# Side-chain requirements of a minibinder for a potassium channel family protein

A glycine, with no side chain to cover its backbone, lay partway along a largely hydrophobic helix of the target, a potassium channel family protein from Acidimicrobiales. A 73-residue minibinder was modelled with its two helices against this helix and a neighbouring one.

Target sequence: METTSDEPKGEELAGATSGVWERRSTSVVSGLAAGTLLTGTVVYHLLEDWSWVDSLYFSVVTLATVGYGDLAPTTDLSKLFTVVYLVSGMSLLAAYFNEVMKRRERRAAKRSSRR

Starting binder sequence: NIPKFAAYLDIFGLKILLEILKEKLEEVKKEKKEKGDSEEVEEEEEKIKQKIKIVEGLIKFQNFNLEQVEELE

Folding the sequences together gives this model.
Amino acid sequence: METTSDEPKGEELAGATSGVWERRSTSVVSGLAAGTLLTGTVVYHLLEDWSWVDSLYFSVVTLATVGYGDLAPTTDLSKLFTVVYLVSGMSLLAAYFNEVMKRRERRAAKRSSRR
Amino acid sequence: NIPKFAAYLDIFGLKILLEILKEKLEEVKKEKKEKGDSEEVEEEEEKIKQKIKIVEGLIKFQNFNLEQVEELE
């Protein structure tokens, strides 16, 4: 029996217009994150002679701190790169996730105050 | 600052790899002239050329991303 078409009001419109500025910064950070992931893929492909898929898989799994251990660097150069790569890549991904989480927290708080 | 630092490290690592690949390519070209062509030597040369193009492209891509970050500042 209860039918509600809860259309967002002016507060959501204000949020949408301010989001244009944040969208540009997010696009730039996303590009850097993609570039870092591709860099790791290329580096491991070249240094370890793994397939492109295995190199991408390892880069993603390692940056996500999963590290299944099925693939691991075997050369000194590859290990040194991994140390530097993790520090810089995790920091970049953390900054990206912080931006995304801030946006979701604002939306969650807005819904909470409505109820 | 962290996004710039990450890009600098990526580009630096890619440039080192590029120099290594160019050195290997010259070694393969020298071997080809001295010992003659084979399917194996020609395939290796083409693989190295492809890897060089990929690394050069990534360096350009990350330089572009770095410039975009600097424009936001």

That glycine, target Gly35, initially lay beneath binder Phe61 and Gln62. All structures and effects on binding were computational predictions, not measurements. Each mutant was made from, and compared with, the best design up to that point, called the template.

## The first helix and the target's hydrophobic face

Put simply, methionine in place of Asp10, together with valine in place of Leu17, was predicted to make the binder stick more tightly. Asp10 had hydrogen-bonded to target Thr36; Met10 gave up that bond, kept contact with Thr39 and reached Tyr85 and Ser88. Val17 stayed against target Leu47 and exchanged Val43 for Leu77 and Phe81. Removing a charge from nonpolar surroundings may have helped, but neither mutation was tested alone. Both entered the template.

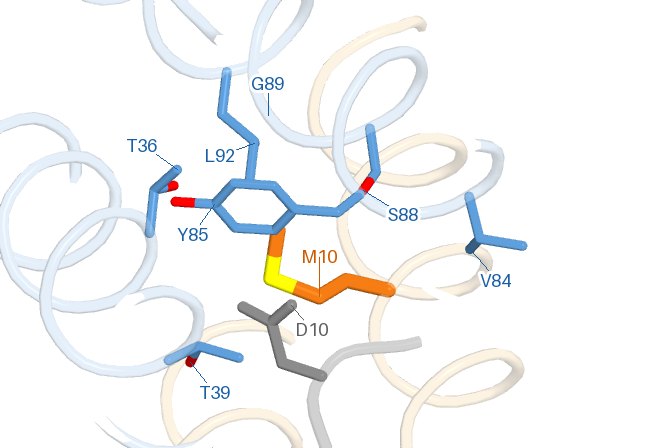
Methionine in place of Asp10 near target Thr36, Thr39, Tyr85 and Ser88, with the old side chain gray, the new one orange and target residues blue. Dashes in these pictures mark polar contacts in a single prediction; the description keeps to bonds found in a majority of the models.

The mutation putting glutamine in place of Val17 severely compromised predicted affinity. Valine had nestled among target Leu47, Leu77 and Phe81, whereas the mutant could not be placed reliably on the target. A longer, polar side chain probably suited this oily patch poorly.

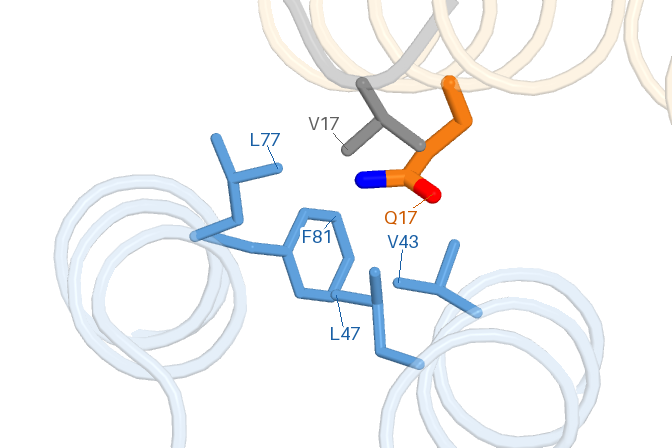
Glutamine in place of Val17, with target Val43, Leu47, Leu77 and Phe81.

On the prediction for phenylalanine in place of Leu21, binding became stronger. Leucine had made no lasting contact, but the ring rested against target Leu46 and Leu47, apparently spanning a gap that the smaller side chain could not. Phe21 was carried forward.

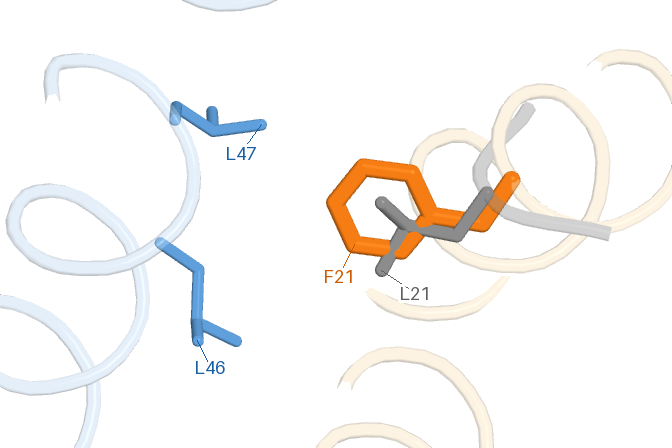
Phenylalanine in place of Leu21, with target Leu46 and Leu47.

The form with valine in place of Ala6 gripped the target less tightly in the model. Valine retained alanine's contacts with target Ser88 and Leu92 and added Ser91, but binder Val17 lost target Phe81. Branching at such a close approach may have nudged the helix out of position, and the template kept alanine.

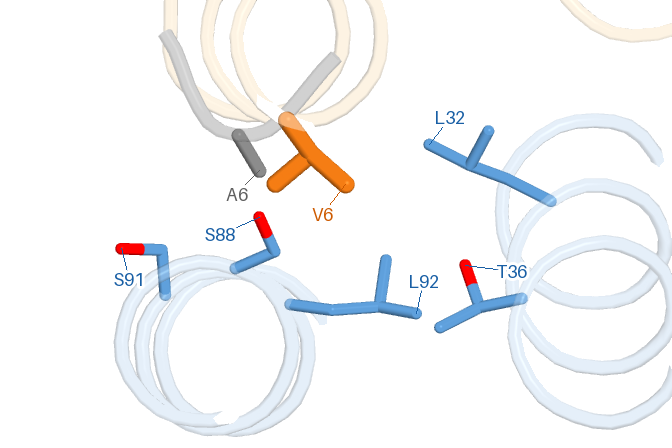
Valine in place of Ala6, with target Ser88, Ser91 and Leu92.

The binder was altered by glycine in place of Phe21, and its predicted grip was thereby loosened. The ring's contacts with target Leu46 and Leu47 vanished, and binder Val17 parted from target Leu77 and Phe81. New contacts on the second helix evidently did not compensate, and glycine's flexibility may have added to the cost.

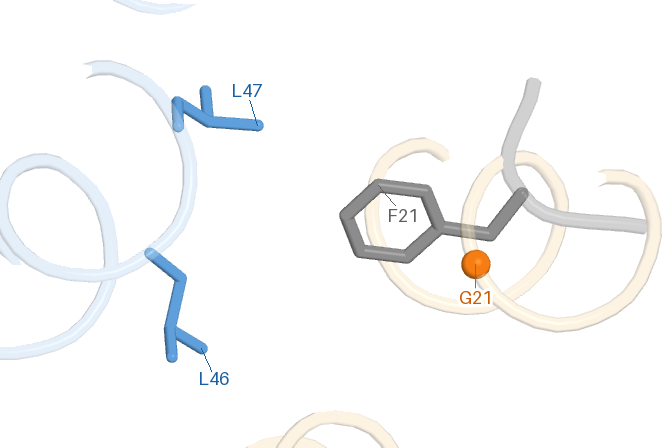
Glycine in place of Phe21, with target Leu46 and Leu47.

Methionine in place of Phe21 was flagged as possibly neutral for predicted affinity. It only grazed target Leu46 and Leu47, where the ring had packed, while binder Lys51 gained contact with target Leu46. A long hydrophobic side chain thus seemed sufficient here, although the template retained phenylalanine.

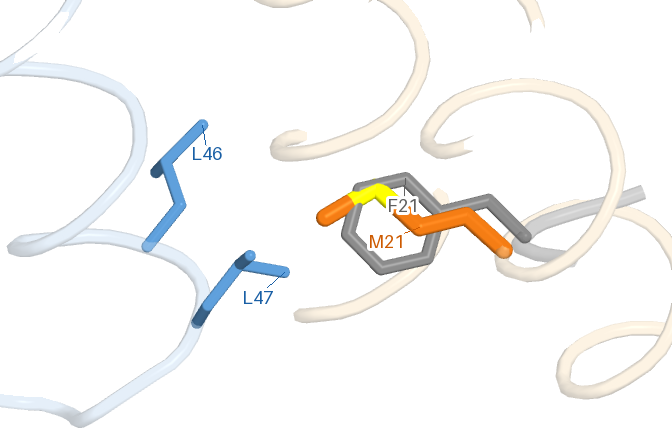
Methionine in place of Phe21, with target Leu46 and Leu47.

## The ends and middle of the interface

In short, lysine in place of Glu71 with serine in place of Leu72 left the binder predicted to stick about as before. Glu71 had brushed target Arg24, and lysine found no steady partner. Ser72 traded leucine's contacts with target Arg24, Ser25 and Val28 for Trp21, suggesting some tolerance at this edge. Neither mutation was retained.

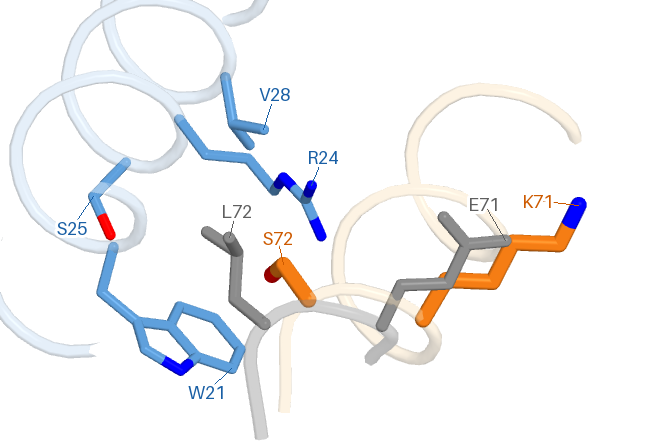
Serine in place of Leu72 and lysine in place of Glu71, with target Trp21, Arg24, Ser25 and Val28.

Isoleucine in place of Ala6 greatly reduced computed affinity. Alanine had fitted against target Ser88 and Leu92, but no dependable bound arrangement emerged for the mutant. Together with the milder loss for valine, this suggested a space increasingly strained by larger branched side chains.

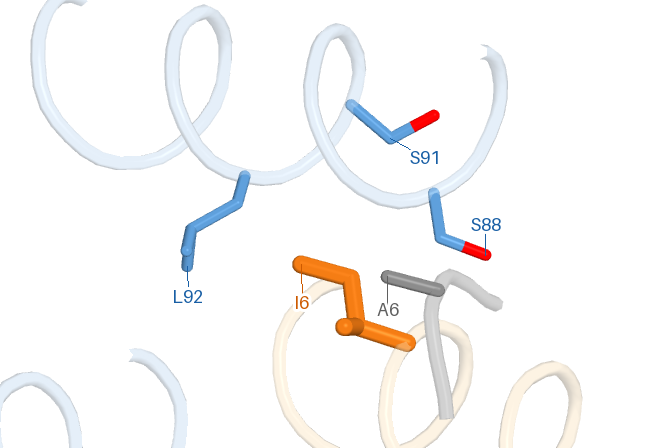
Isoleucine in place of Ala6, with target Ser88, Ser91 and Leu92.

With lysine in place of Gln62 and isoleucine in place of Val69, binding was expected to be weaker. Glutamine's hydrogen bond to target Thr39 was lost, and lysine merely skimmed target Leu32, Gly35, Thr36 and Thr39. Ile69 met target Leu32 as valine had. A poorly accommodated charge was a plausible cause, although the two mutations were not separated.

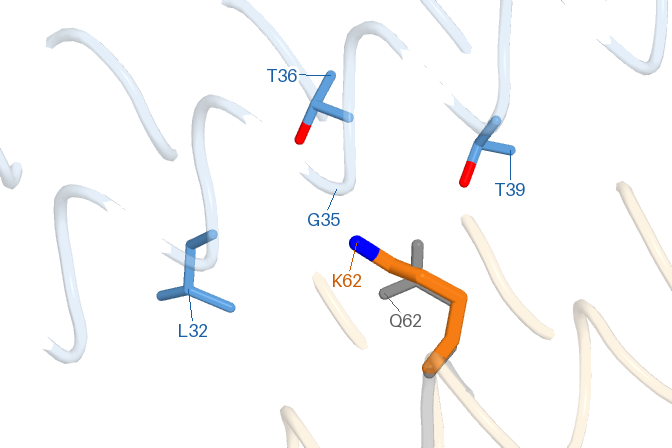
Lysine in place of Gln62, with target Leu32, Gly35, Thr36 and Thr39.

The mutant with asparagine in place of Leu72 was modelled as gripping about as tightly as the template, which stayed unchanged. Leucine's packing against target Arg24, Ser25 and Val28 dwindled to glancing contact with Arg24 and Val28, so it probably contributed little.

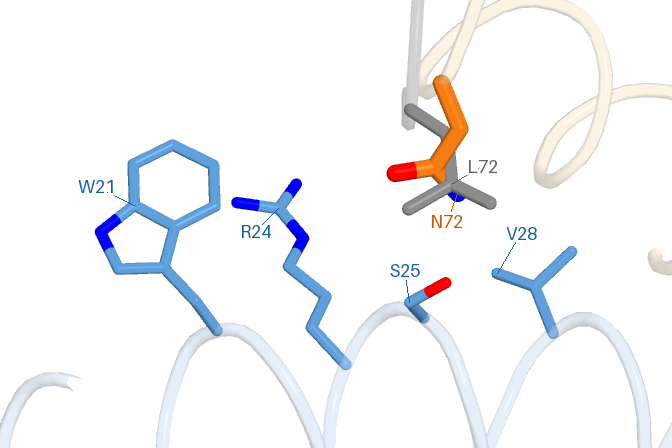
Asparagine in place of Leu72, with target Trp21, Arg24, Ser25 and Val28.

The binder was given alanine in place of Val17, which greatly loosened its computed grip. Valine had engaged target Leu47, Leu77 and Phe81, whereas alanine scarcely reached Val43 and Phe81. Binder Gln62 also lost its hydrogen bond to target Thr39, and binder Ile2 left target Ser91 and Ala95. Underfilling this patch may have unsettled distant parts of the interface.

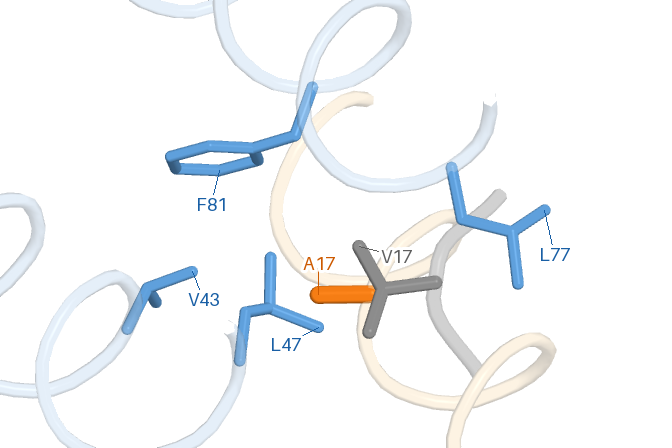
Alanine in place of Val17, with target Val43, Leu47, Leu77 and Phe81.

Put plainly, tryptophan in place of Gln62 was predicted to make the binder stick far more tightly. It preserved the hydrogen bond to target Thr39 and added packing against Leu32, Gly35, Thr36 and Leu92. The indole combines a hydrogen-bond donor with a broad nonpolar face, which probably suited the hollow left by the target's glycine. Trp62 joined the template.

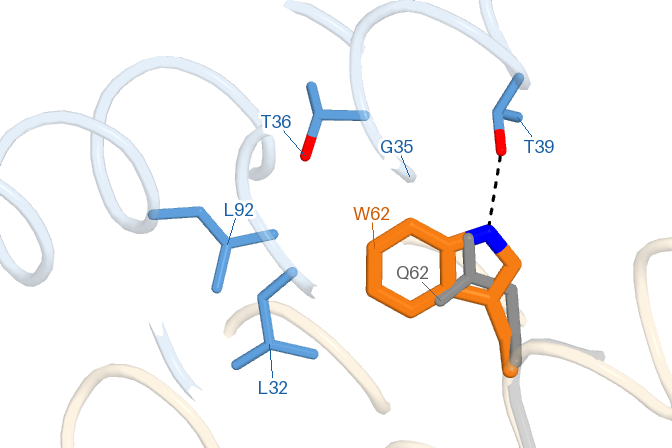
Tryptophan in place of Gln62, with target Leu32, Gly35, Thr36, Thr39 and Leu92.

Alanine in place of Val17, repeated on this new template, again severely compromised predicted affinity. Of valine's contacts with target Leu47, Leu77 and Phe81, only a faint touch on Leu77 survived. Neither binder Trp62 nor a new salt bridge from binder Lys51 to target Asp49 appeared able to offset the missing methyl groups.

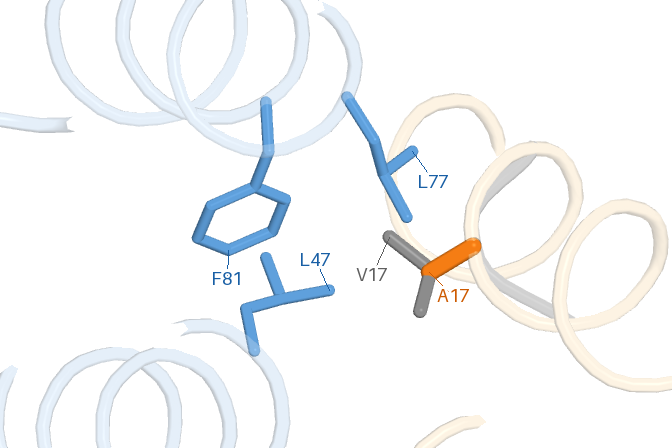
Alanine in place of Val17, with target Leu47, Leu77 and Phe81.

According to the prediction, aspartate in place of Phe21 made binding weaker. The short, charged side chain kept none of the ring's packing against target Leu46 and Leu47. As with glycine and the original leucine, failure to reach this pair was the likely shortcoming.

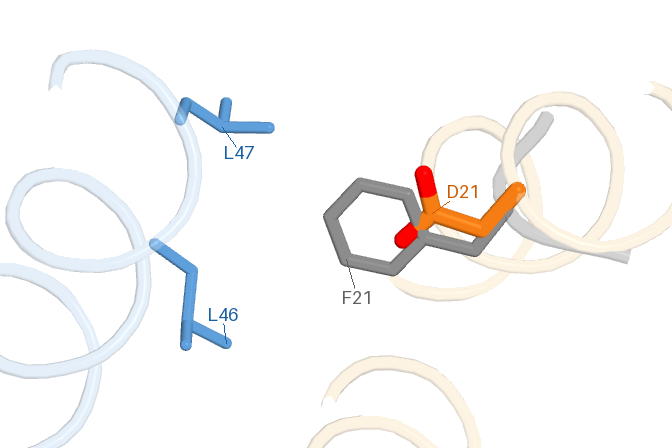
Aspartate in place of Phe21, with target Leu46 and Leu47.

## The target's glycine face and its surroundings

The form carrying tyrosine in place of Phe61 and alanine in place of Glu71 was computed to grip more tightly. Tyr61 stayed over target Gly35 and added a hydrogen bond to the backbone of Gly31, while Ala71 gave up a salt bridge to target Arg24. The new hydroxyl plausibly exploited accessible backbone, but its effect was not isolated. Both mutations were carried forward.

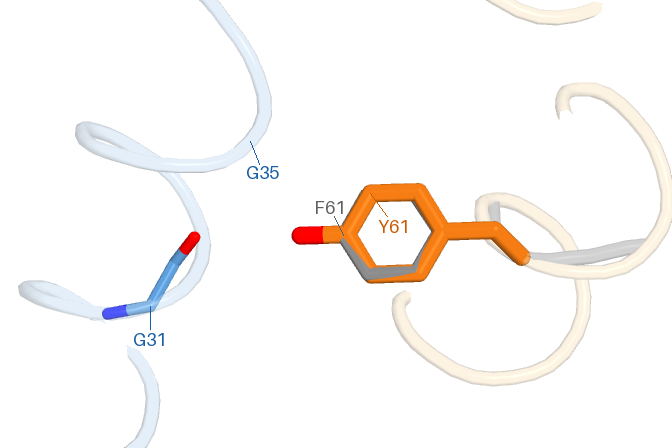
Tyrosine in place of Phe61, with target Gly31 and Gly35.

The binder was altered by lysine in place of Tyr8 and glutamine in place of Glu73. Its predicted grip stayed much as it was. Neither position made sustained contact with the target before or after, consistent with their lying outside the interface, and neither mutation was kept.

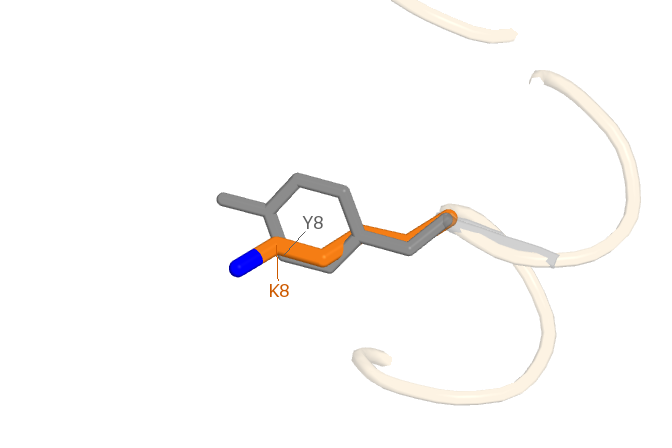
Lysine in place of Tyr8, with no target residue near enough to be drawn.

Tyrosine in place of both Leu58 and Leu72 was flagged for a possible large loss of predicted affinity. Tyr58 kept target Thr39 and Val42 and added Leu38. Tyr72 exchanged packing against target Trp21, Arg24, Ser25 and Val28 for a hydrogen bond to Ser25. Elsewhere, binder Leu9, Met10 and Gln68 lost target Val84, Ser88 and Val28, respectively. The added bulk may have shifted the binder, though either ring could have been responsible.

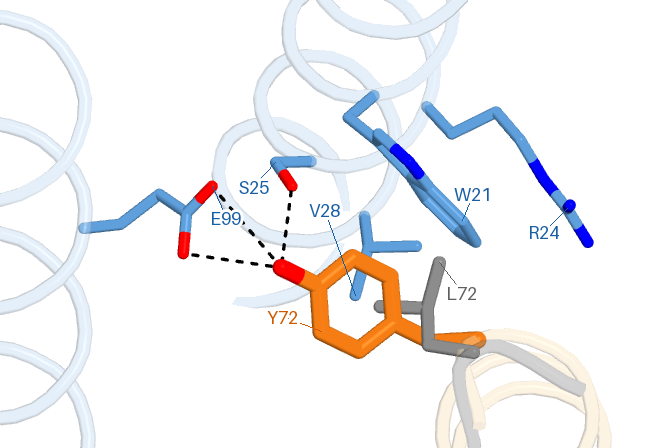
Tyrosine in place of Leu72, with target Trp21, Arg24, Ser25 and Val28.

In simple terms, methionine in place of Asn65 left the modelled binder sticking much as before. Asparagine had touched target Leu32, and methionine also covered Val28 and Gly31. The contacts did not explain why this wider packing brought no gain, and Asn65 remained.

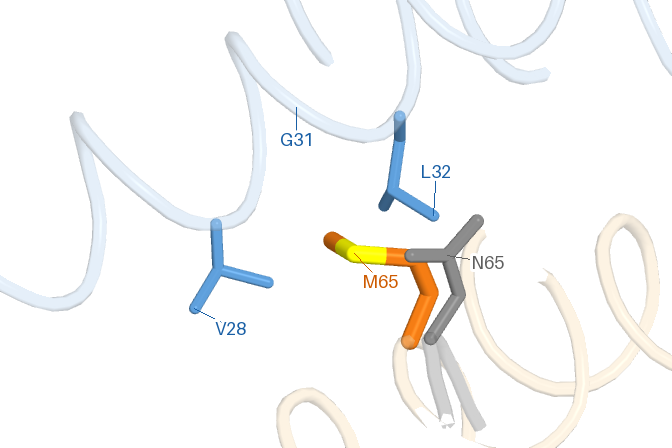
Methionine in place of Asn65, with target Val28, Gly31 and Leu32.

Serine in place of Ala6, combined with tyrosine in place of Met10, sharply reduced predicted affinity. Ser6 stayed against target Ser88 and Leu92 and hydrogen-bonded to the Ser88 backbone. Tyr10 kept target Tyr85 and Ser88, lost Thr39, and hydrogen-bonded to Thr36 and the backbone of Gly89. Farther along, binder Leu9 lost target Val84, and binder Val17 lost target Leu47 and Phe81. One or both larger residues may have levered the helix away, at a cost the polar bonds did not repay.

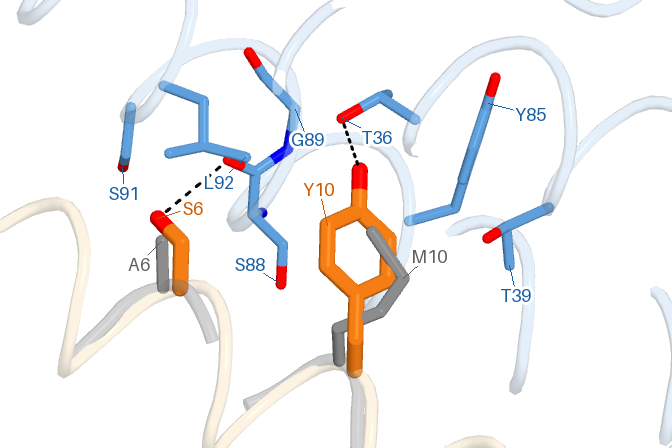
Tyrosine in place of Met10 and serine in place of Ala6, with target Thr36, Thr39, Tyr85, Ser88, Gly89 and Leu92.

## The interface as a whole

The best design carried methionine in place of Asp10, valine in place of Leu17, phenylalanine in place of Leu21, tyrosine in place of Phe61, tryptophan in place of Gln62 and alanine in place of Glu71. It was predicted to bind far better than the starting design, through a confidently modelled interface.

Final binder sequence: NIPKFAAYLMIFGLKIVLEIFKEKLEEVKKEKKEKGDSEEVEEEEEKIKQKIKIVEGLIKYWNFNLEQVEALE

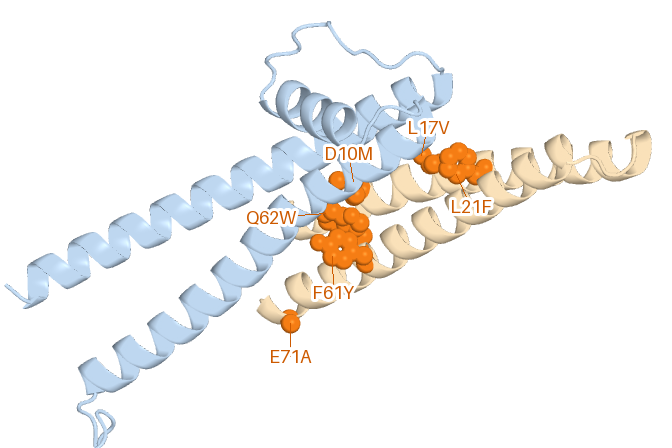
The final complex, with the target pale blue, the binder pale orange and side chains that differ from the start as orange spheres.

On the binder's first helix, the predictions favored nonpolar side chains matched to the available space: alanine at position 6 against target Ser88 and Leu92, valine at 17 against target Leu47 and Phe81, and phenylalanine or methionine at 21, reaching toward target Leu46 and Leu47. Methionine at 10 was also favored, though only as part of a paired mutation.

On the second helix, they favored aromatic rings that could cover target Gly35 while forming a hydrogen bond. The clearest case was tryptophan at 62, bonded to target Thr39; tyrosine at 61, bonded to the backbone of target Gly31, was less certain. Binder positions 8, 65, 71 and 73 appeared tolerant, and 72 accepted small polar residues.

The predictions argued against bulkier branched residues at 6, alanine or glutamine at 17, and glycine or aspartate at 21. They also disfavored, as pairs, lysine at 62 with isoleucine at 69, tyrosines at 58 and 72, and serine at 6 with tyrosine at 10. Overall, they favored new hydrogen bonds where the main hydrophobic packing was preserved.